A binder for the TY-Chap central domain-containing protein from Propionibacteriales faces a mixed chemical problem. The site, largely helical, places hydrophobic side chains beside charged ones, so a partner must bury the oily surface without stranding a charge away from water. Here a 65-residue minibinder is changed step by step, and each variant is compared with the parent, the best design up to that point. All structures and binding effects come from calculation, not from experiment.

Target sequence: MNKQAEWLTAYVEKCMKEGWGGSMEAPNCFGDIVSFRSGTTECTVRAEDDWPMMVRVMATAVQDARLSLKLLREINEINSSSRVANVWWNDGSVVVECSLFAEAVDGSSLSSACWHVSQVANDIGIGFAAMYDGSTPYAPYTSDSEEAA

Starting binder: MRRSFSRNSADYWRYRILMRLLELIRRRGAASDEEEAELKKKIENFTPDTYQDILILAQKFLERA

Here is the predicted structure of the unmutated complex.
Amino acid sequence: MNKQAEWLTAYVEKCMKEGWGGSMEAPNCFGDIVSFRSGTTECTVRAEDDWPMMVRVMATAVQDARLSLKLLREINEINSSSRVANVWWNDGSVVVECSLFAEAVDGSSLSSACWHVSQVANDIGIGFAAMYDGSTPYAPYTSDSEEAA
Amino acid sequence: MRRSFSRNSADYWRYRILMRLLELIRRRGAASDEEEAELKKKIENFTPDTYQDILILAQKFLERA
């Protein structure tokens, strides 16, 4: 990893820690990836060592989703109305993504990207998992009372 | 139906997700007629604050074995 990518990664980590609004779980930093849980989703932020240099915000909404034309049409419908984030399926995963040019990244832009990406992912995860035989990365935050039985 | 047709980026497809879950619940017989009617009412009146709770409720019906 070159030094520009290392500096951007450190800057991203700083922005994530300082801009934490309390609506998401605290981020973990692991290598070049900052990760956090948002609801049922696993979210990652990564500075990429490519040109142009980008920061990629991604959320996994569903794992092991069955591919079908209906799924792809639904993804297309979401994408046609989305302004910030896009959705795609690859190898069983339904992912929501937003990429920022490194020059555009600061606490505000990164926080907004994380919020929108995670919002879309949480809005589709439970539903798509049920409809396409997949699972969400984390169980819903609802009722631990089911465990009492 | 007077549900806003404004194409706010998320409201249209969120509604469609919820209605498809209701259809799946109905096809599997996962809820009583009264439960289905109540769920449908919640779906038709969903807000950003209730959307996730409605999703979780629908999932719980589908988890019945």

## Step 1: Positions 9 and 17

In a word, the prediction for Ser9Tyr with Ile17Val is worse, and by a wide margin. Binder Ile17, in helix 1, packs against target Ile124 and Phe128, while Ser9 has no steady contact. The variant finds no reliable binding position. Valine may underfill the hydrophobic patch, but the bulky tyrosine could also be responsible.

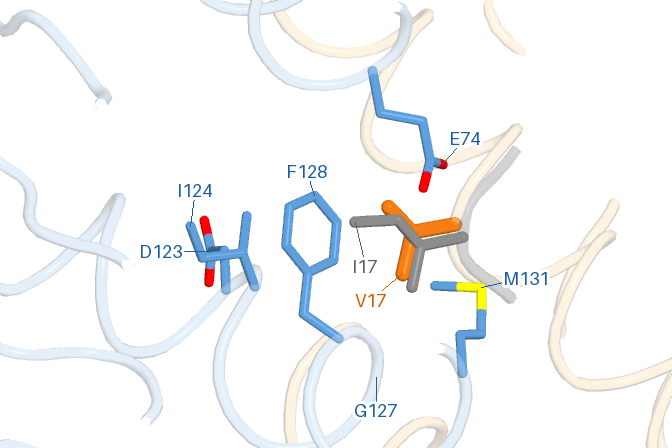
Ile17Val near target Ile124 and Phe128, with the old side chain gray, the new one orange and target residues blue. Here and below, any dashes link polar atoms that lie close in one sampled model; the description keeps to bonds found in a majority of the models.

## Step 2: Positions 21 and 52

Placed in the parent, Leu21Phe and Gln52Val shift predicted binding sharply for the worse. Binder Leu21 rests on target Gly127, and Gln52, in helix 3, hydrogen-bonds to Asp123 and the backbone of Asn122. No convincing complex forms. Phenylalanine may be too large for so close an approach, and valine's side chain cannot hydrogen-bond.

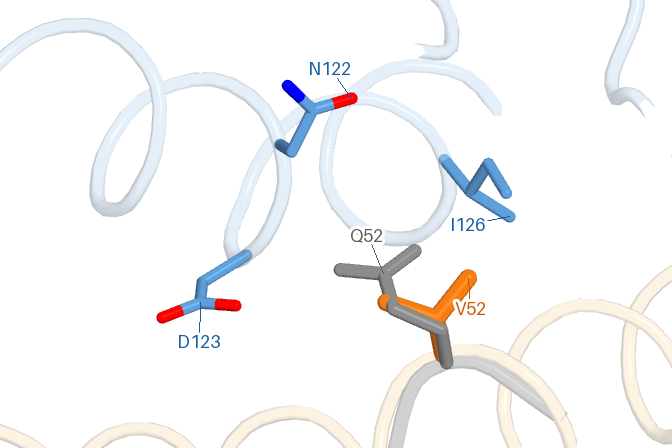
Gln52Val laid onto the parent's pose, near target Asn122, Asp123 and Ile126.

## Step 3: Positions 9 and 19

For predicted binding, Ser9Thr with Met19Arg is neither a gain nor a loss. The new threonine only grazes target Ser81, and binder position 19 makes no lasting contact with either side chain. The parent is kept.

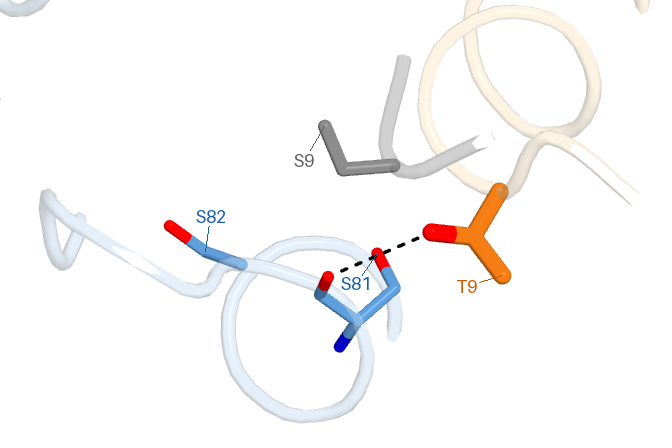
Ser9Thr near target Ser81 and Ser82.

## Step 4: Positions 13 and 60

The computed verdict on Trp13Met with Lys60Arg is one word: better. Binder Met13 packs on target Ile78, Asp123 and Ile124, as tryptophan did, and its flexible chain may fit them more easily. In helix 3, Lys60 only brushed target Thr142 and Ser143, whereas Arg60 forms a salt bridge with Asp144. Either change could supply the gain, which comes despite binder Gln52 losing its hydrogen bond to Asp123. Both are carried forward.

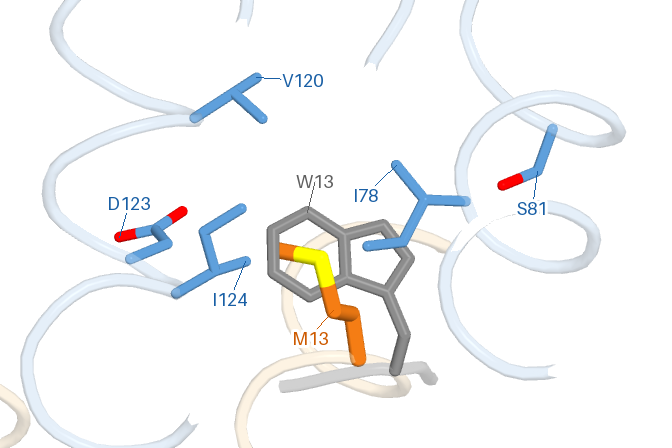
Trp13Met near target Ile78, Asp123 and Ile124.

## Step 5: Positions 21 and 56

Leu21Thr and Ile56Tyr move modelled binding far in the unfavorable direction. The parent's Leu21 covers target Gly127 and its Ile56 packs on Pro140, in a loop; the variant has no dependable placement. Threonine offers less nonpolar surface, and tyrosine may crowd the loop.

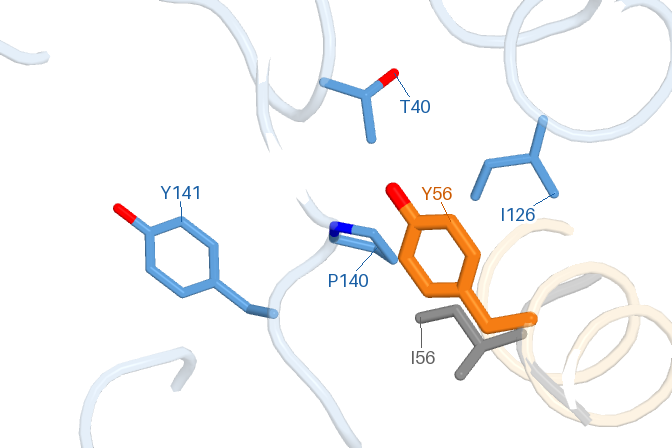
Ile56Tyr laid onto the parent's pose, near target Ile126, Pro140 and Tyr141.

## Step 6: Positions 51 and 60

In predicted binding, Tyr51Gln with Arg60His is a large setback. Binder Tyr51, in helix 3, both packs on target Asp123 and hydrogen-bonds to its backbone. Glutamine lacks the ring, and histidine, shorter than arginine and mostly uncharged, is unlikely to keep the bridge to target Asp144. Either loss might explain why no secure pose emerges.

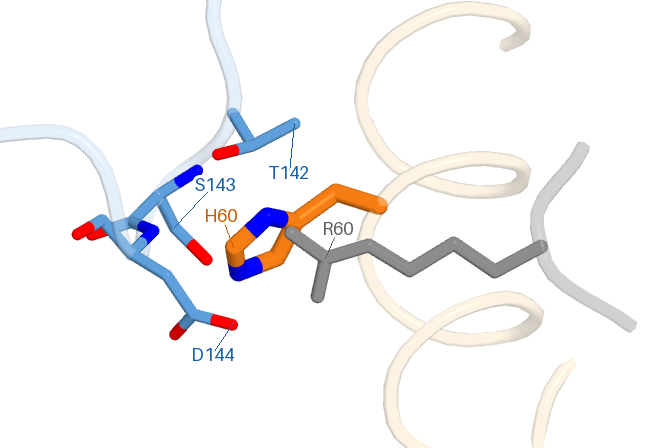
Arg60His laid onto the parent's pose, near target Thr142, Ser143 and Asp144.

## Step 7: Positions 14 and 24

Arg14Glu with Leu24Tyr is summed up, in the prediction, as much worse. Binder Arg14 lies against target Asp123 and forms a salt bridge with it, while Leu24 packs on Ala130. The variant does not dock convincingly. Glutamate would set like charges together, although tyrosine's bulk may contribute too.

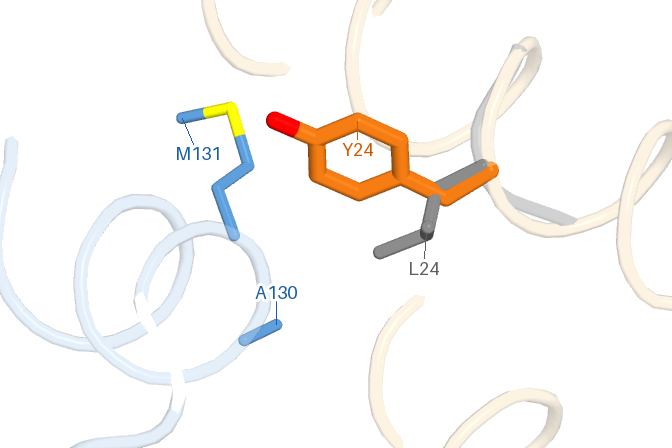
Leu24Tyr laid onto the parent's pose, near target Ala130 and Met131.

## Step 8: Positions 14 and 52

Introduced into the parent, Arg14Ile and Gln52Trp shift expected binding strongly downward. Isoleucine cannot pair with target Asp123, and tryptophan puts a large ring where glutamine bonds to the backbone of target Asn122. No reliable complex results. Both variants lacking Arg14 suggest that its charge matters, but each carries a second change.

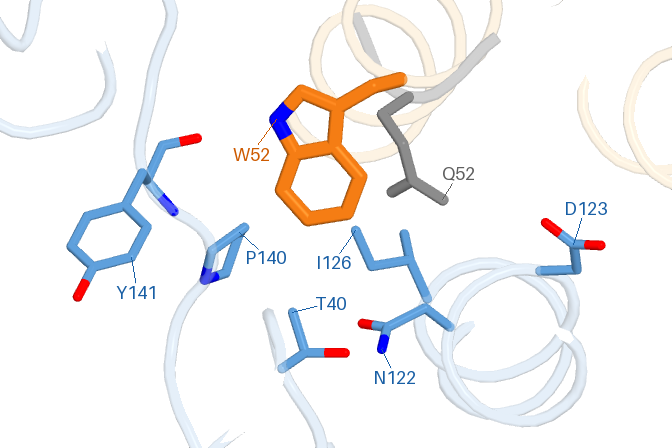
Gln52Trp laid onto the parent's pose, near target Asn122, Asp123 and Ile126.

## Step 9: Positions 39 and 61

In terms of predicted binding, Leu39Phe with Phe61Leu improves on the parent. Neither binder position, in helices 2 and 3 respectively, touches the target steadily before or after, so their contacts do not explain the gain. Binder Leu24 now packs on target Met131, perhaps because the helices settle differently. The variant becomes the parent.

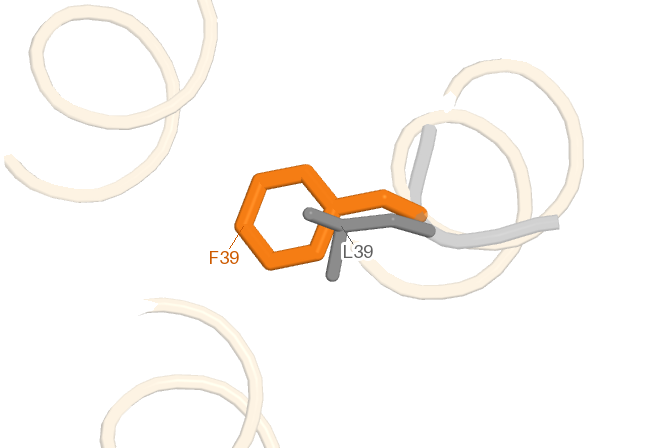
Leu39Phe, with no target residue close enough to draw.

## Step 10: Positions 51 and 59

The short computed verdict on Tyr51Arg with Gln59Ala is far worse. The changes remove the binder's ring from target Asp123 and trim the side chain that packs on target Ile126, leaving no trustworthy pose. Arginine might seem suited to an aspartate, but tyrosine's packing and backbone hydrogen bond may matter more than charge. The alanine prevents a firm conclusion.

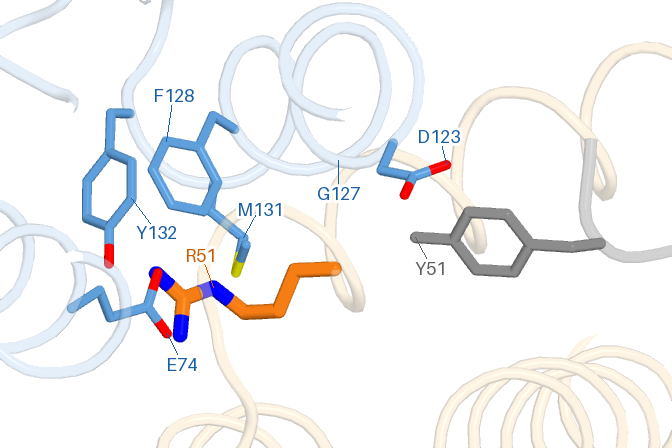
Tyr51Arg laid onto the parent's pose, near target Asp123, Gly127 and Phe128.

## Step 11: Positions 16 and 62

In the parent, Arg16Tyr and Leu62Asp tip predicted binding heavily toward the unfavorable. Binder Arg16 packs and forms a salt bridge with target Glu77, while Leu62 has only glancing contact with Ala130. The variant finds no clear binding position. Tyrosine gives up the charge pair, and aspartate in place of leucine may destabilize helix 3.

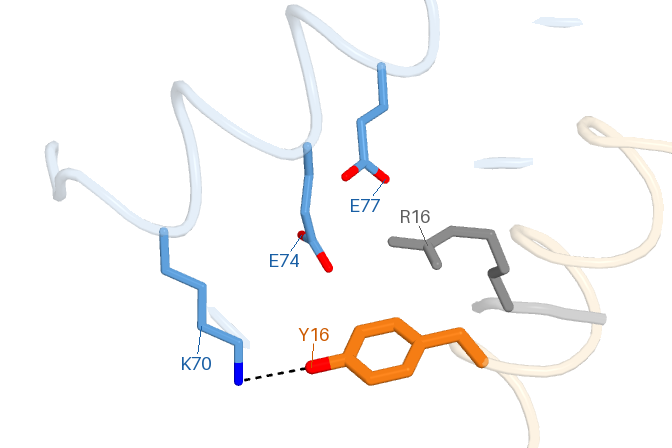
Arg16Tyr near target Lys70, Glu74 and Glu77.

## Step 12: Positions 8 and 20

For modelled binding, Asn8Gly with Arg20Gln is an advance on the parent. Binder Gln20 keeps arginine's packing on target Glu74 and Met131 but trades the salt bridge with Glu74 for a hydrogen bond. A neutral amide may suit this spot, since in the starting design Arg20 lay near the target's positive Lys70.

Gly8, in a binder loop, gives up asparagine's contact with target Ser81. Elsewhere, binder Leu24 picks up packing on Ala130 and Arg16 loses its bridge to Glu77. Neither change can be credited alone, and both are carried forward.

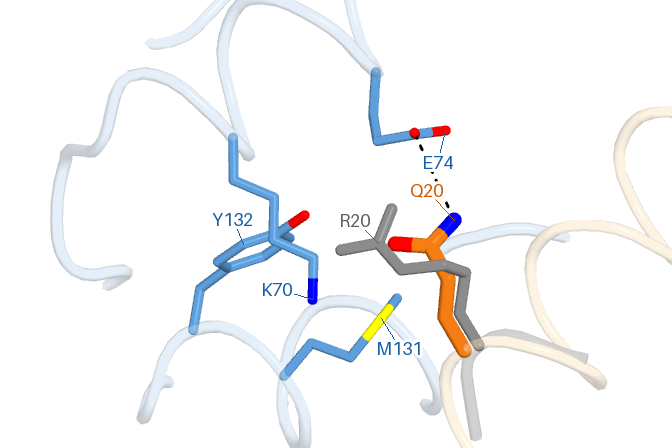
Arg20Gln near target Lys70, Glu74, Met131 and Tyr132.

## Step 13: Positions 27 and 55

One word covers the prediction for Arg27Val with Leu55Ile: worse. Valine removes a binder charge from near target Lys70, which ought to help, and Ile55 packs on target Ile126 just as leucine did. The contacts do not explain the decline. Both new residues branch at the beta carbon, which may suit their helices less well.

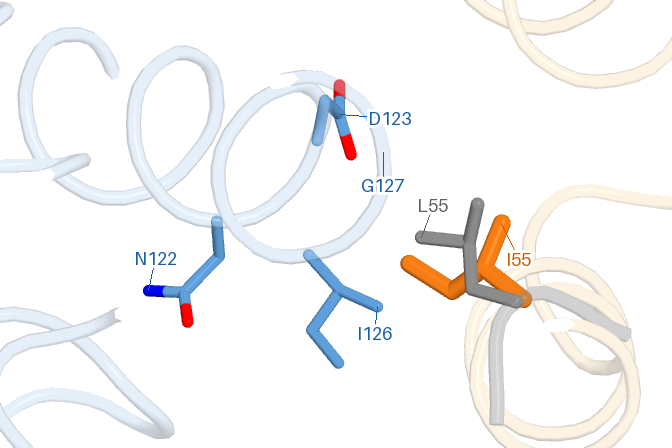
Leu55Ile near target Asn122, Ile126 and Gly127.

## Step 14: Positions 7 and 48

Arg7Lys and Pro48Ala leave predicted binding about where it was. Both lie in binder loops and start without steady target contacts. Lys7 just reaches target Glu77, and Ala48 stays clear. Neither is retained.

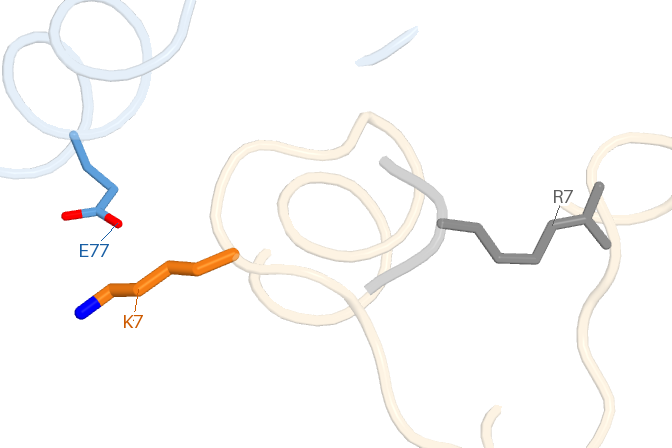
Arg7Lys near target Glu77, with the old binder laid onto the new pose.

## Step 15: Positions 28 and 32

In expected binding, Arg28Lys with Ser32Thr neither gains nor loses ground. Lysine drops the salt bridge that binder Arg28 makes with target Asp133, and loop position 32 remains out of contact. The bridge appears dispensable, perhaps because water competes for it. The parent stands.

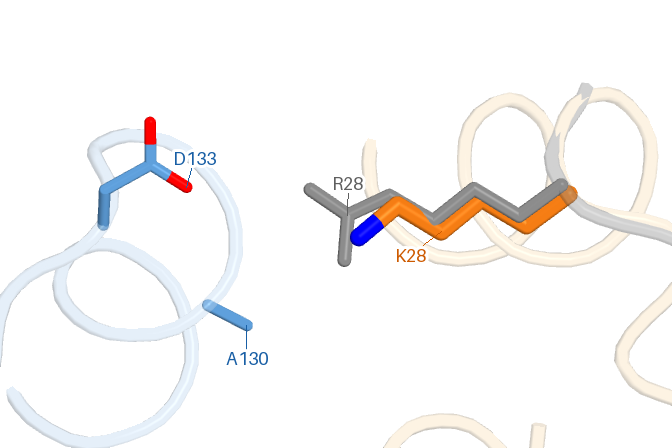
Arg28Lys near target Ala130 and Asp133.

## Step 16: Positions 28 and 52

Arg28Lys with Gln52Met is, in a word, neutral in the calculation. The bridge to target Asp133 goes again, and binder Met52 replaces the hydrogen bond to the Asn122 backbone with light contact on Asn122 and Ile126. That bond is therefore not essential here. If position 52 contributed to the losses with valine and tryptophan, shape is the likelier reason. Neither change is kept.

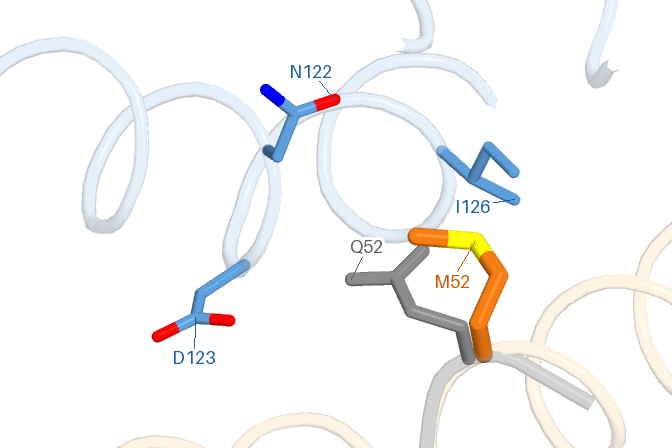
Gln52Met near target Asn122, Asp123 and Ile126.

## Step 17: Positions 33 and 49

Placed in the parent, Asp33Pro and Asp49Glu leave computed binding essentially unmoved. Binder position 33, in helix 2, and position 49, in a loop, have no steady target contact before or after. The parent is unchanged.

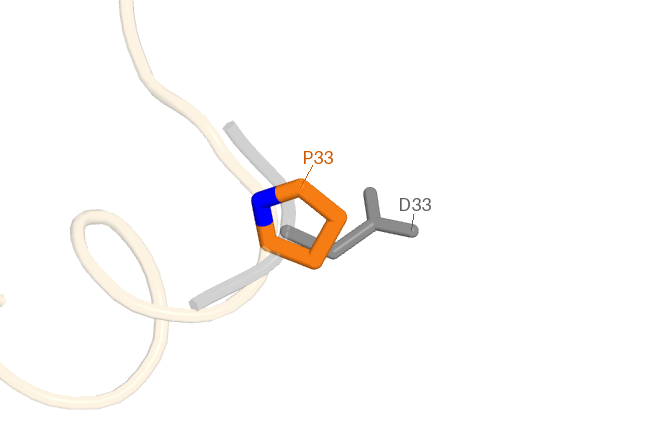
Asp33Pro, with no target residue close enough to draw.

## The resulting binder

The best design is that of step 12, carrying Asn8Gly, Trp13Met, Arg20Gln, Leu39Phe, Lys60Arg and Phe61Leu. It is predicted to bind far better than the starting design, with a confidently modelled interface.

Final binder: MRRSFSRGSADYMRYRILMQLLELIRRRGAASDEEEAEFKKKIENFTPDTYQDILILAQRLLERA

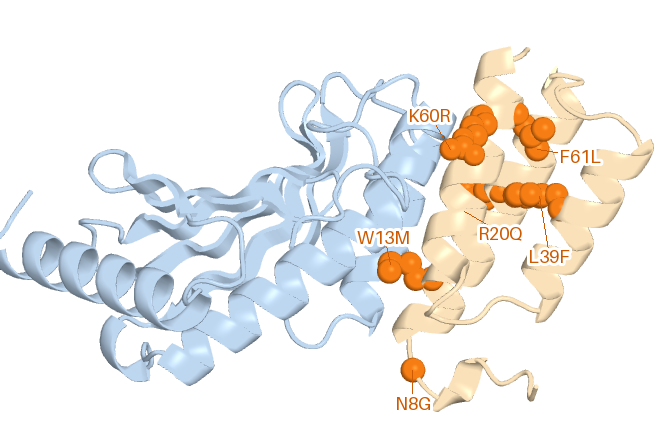
The final complex, with the target pale blue, the binder pale orange and the side chains that differ from the start as orange spheres.

## What the target favors

The predictions favor medium-sized nonpolar side chains along binder helix 1: Met13 on target Ile78 and Ile124, Ile17 on Ile124 and Phe128, Leu21 on Gly127, and Leu24 on Ala130 and Met131. From helix 3, Leu55 and Gln59 cover target Ile126, and Ile56 meets Pro140.

Polar partners complete the interface. Target Asp123 takes a positive charge from binder Arg14 and a ring and backbone hydrogen bond from Tyr51. Target Glu74 takes a hydrogen bond from Gln20 and, in the final model, a salt bridge from Arg16. Binder position 52 accepts an unbranched glutamine or methionine, and the Arg28 salt bridge appears optional.

Since every change came paired, the cautions are provisional. The predictions argue against larger aromatic residues at binder positions 21, 24, 52 and 56, trimming positions 17, 21 or 59, removing the charge at 14 or 16, and replacing Tyr51.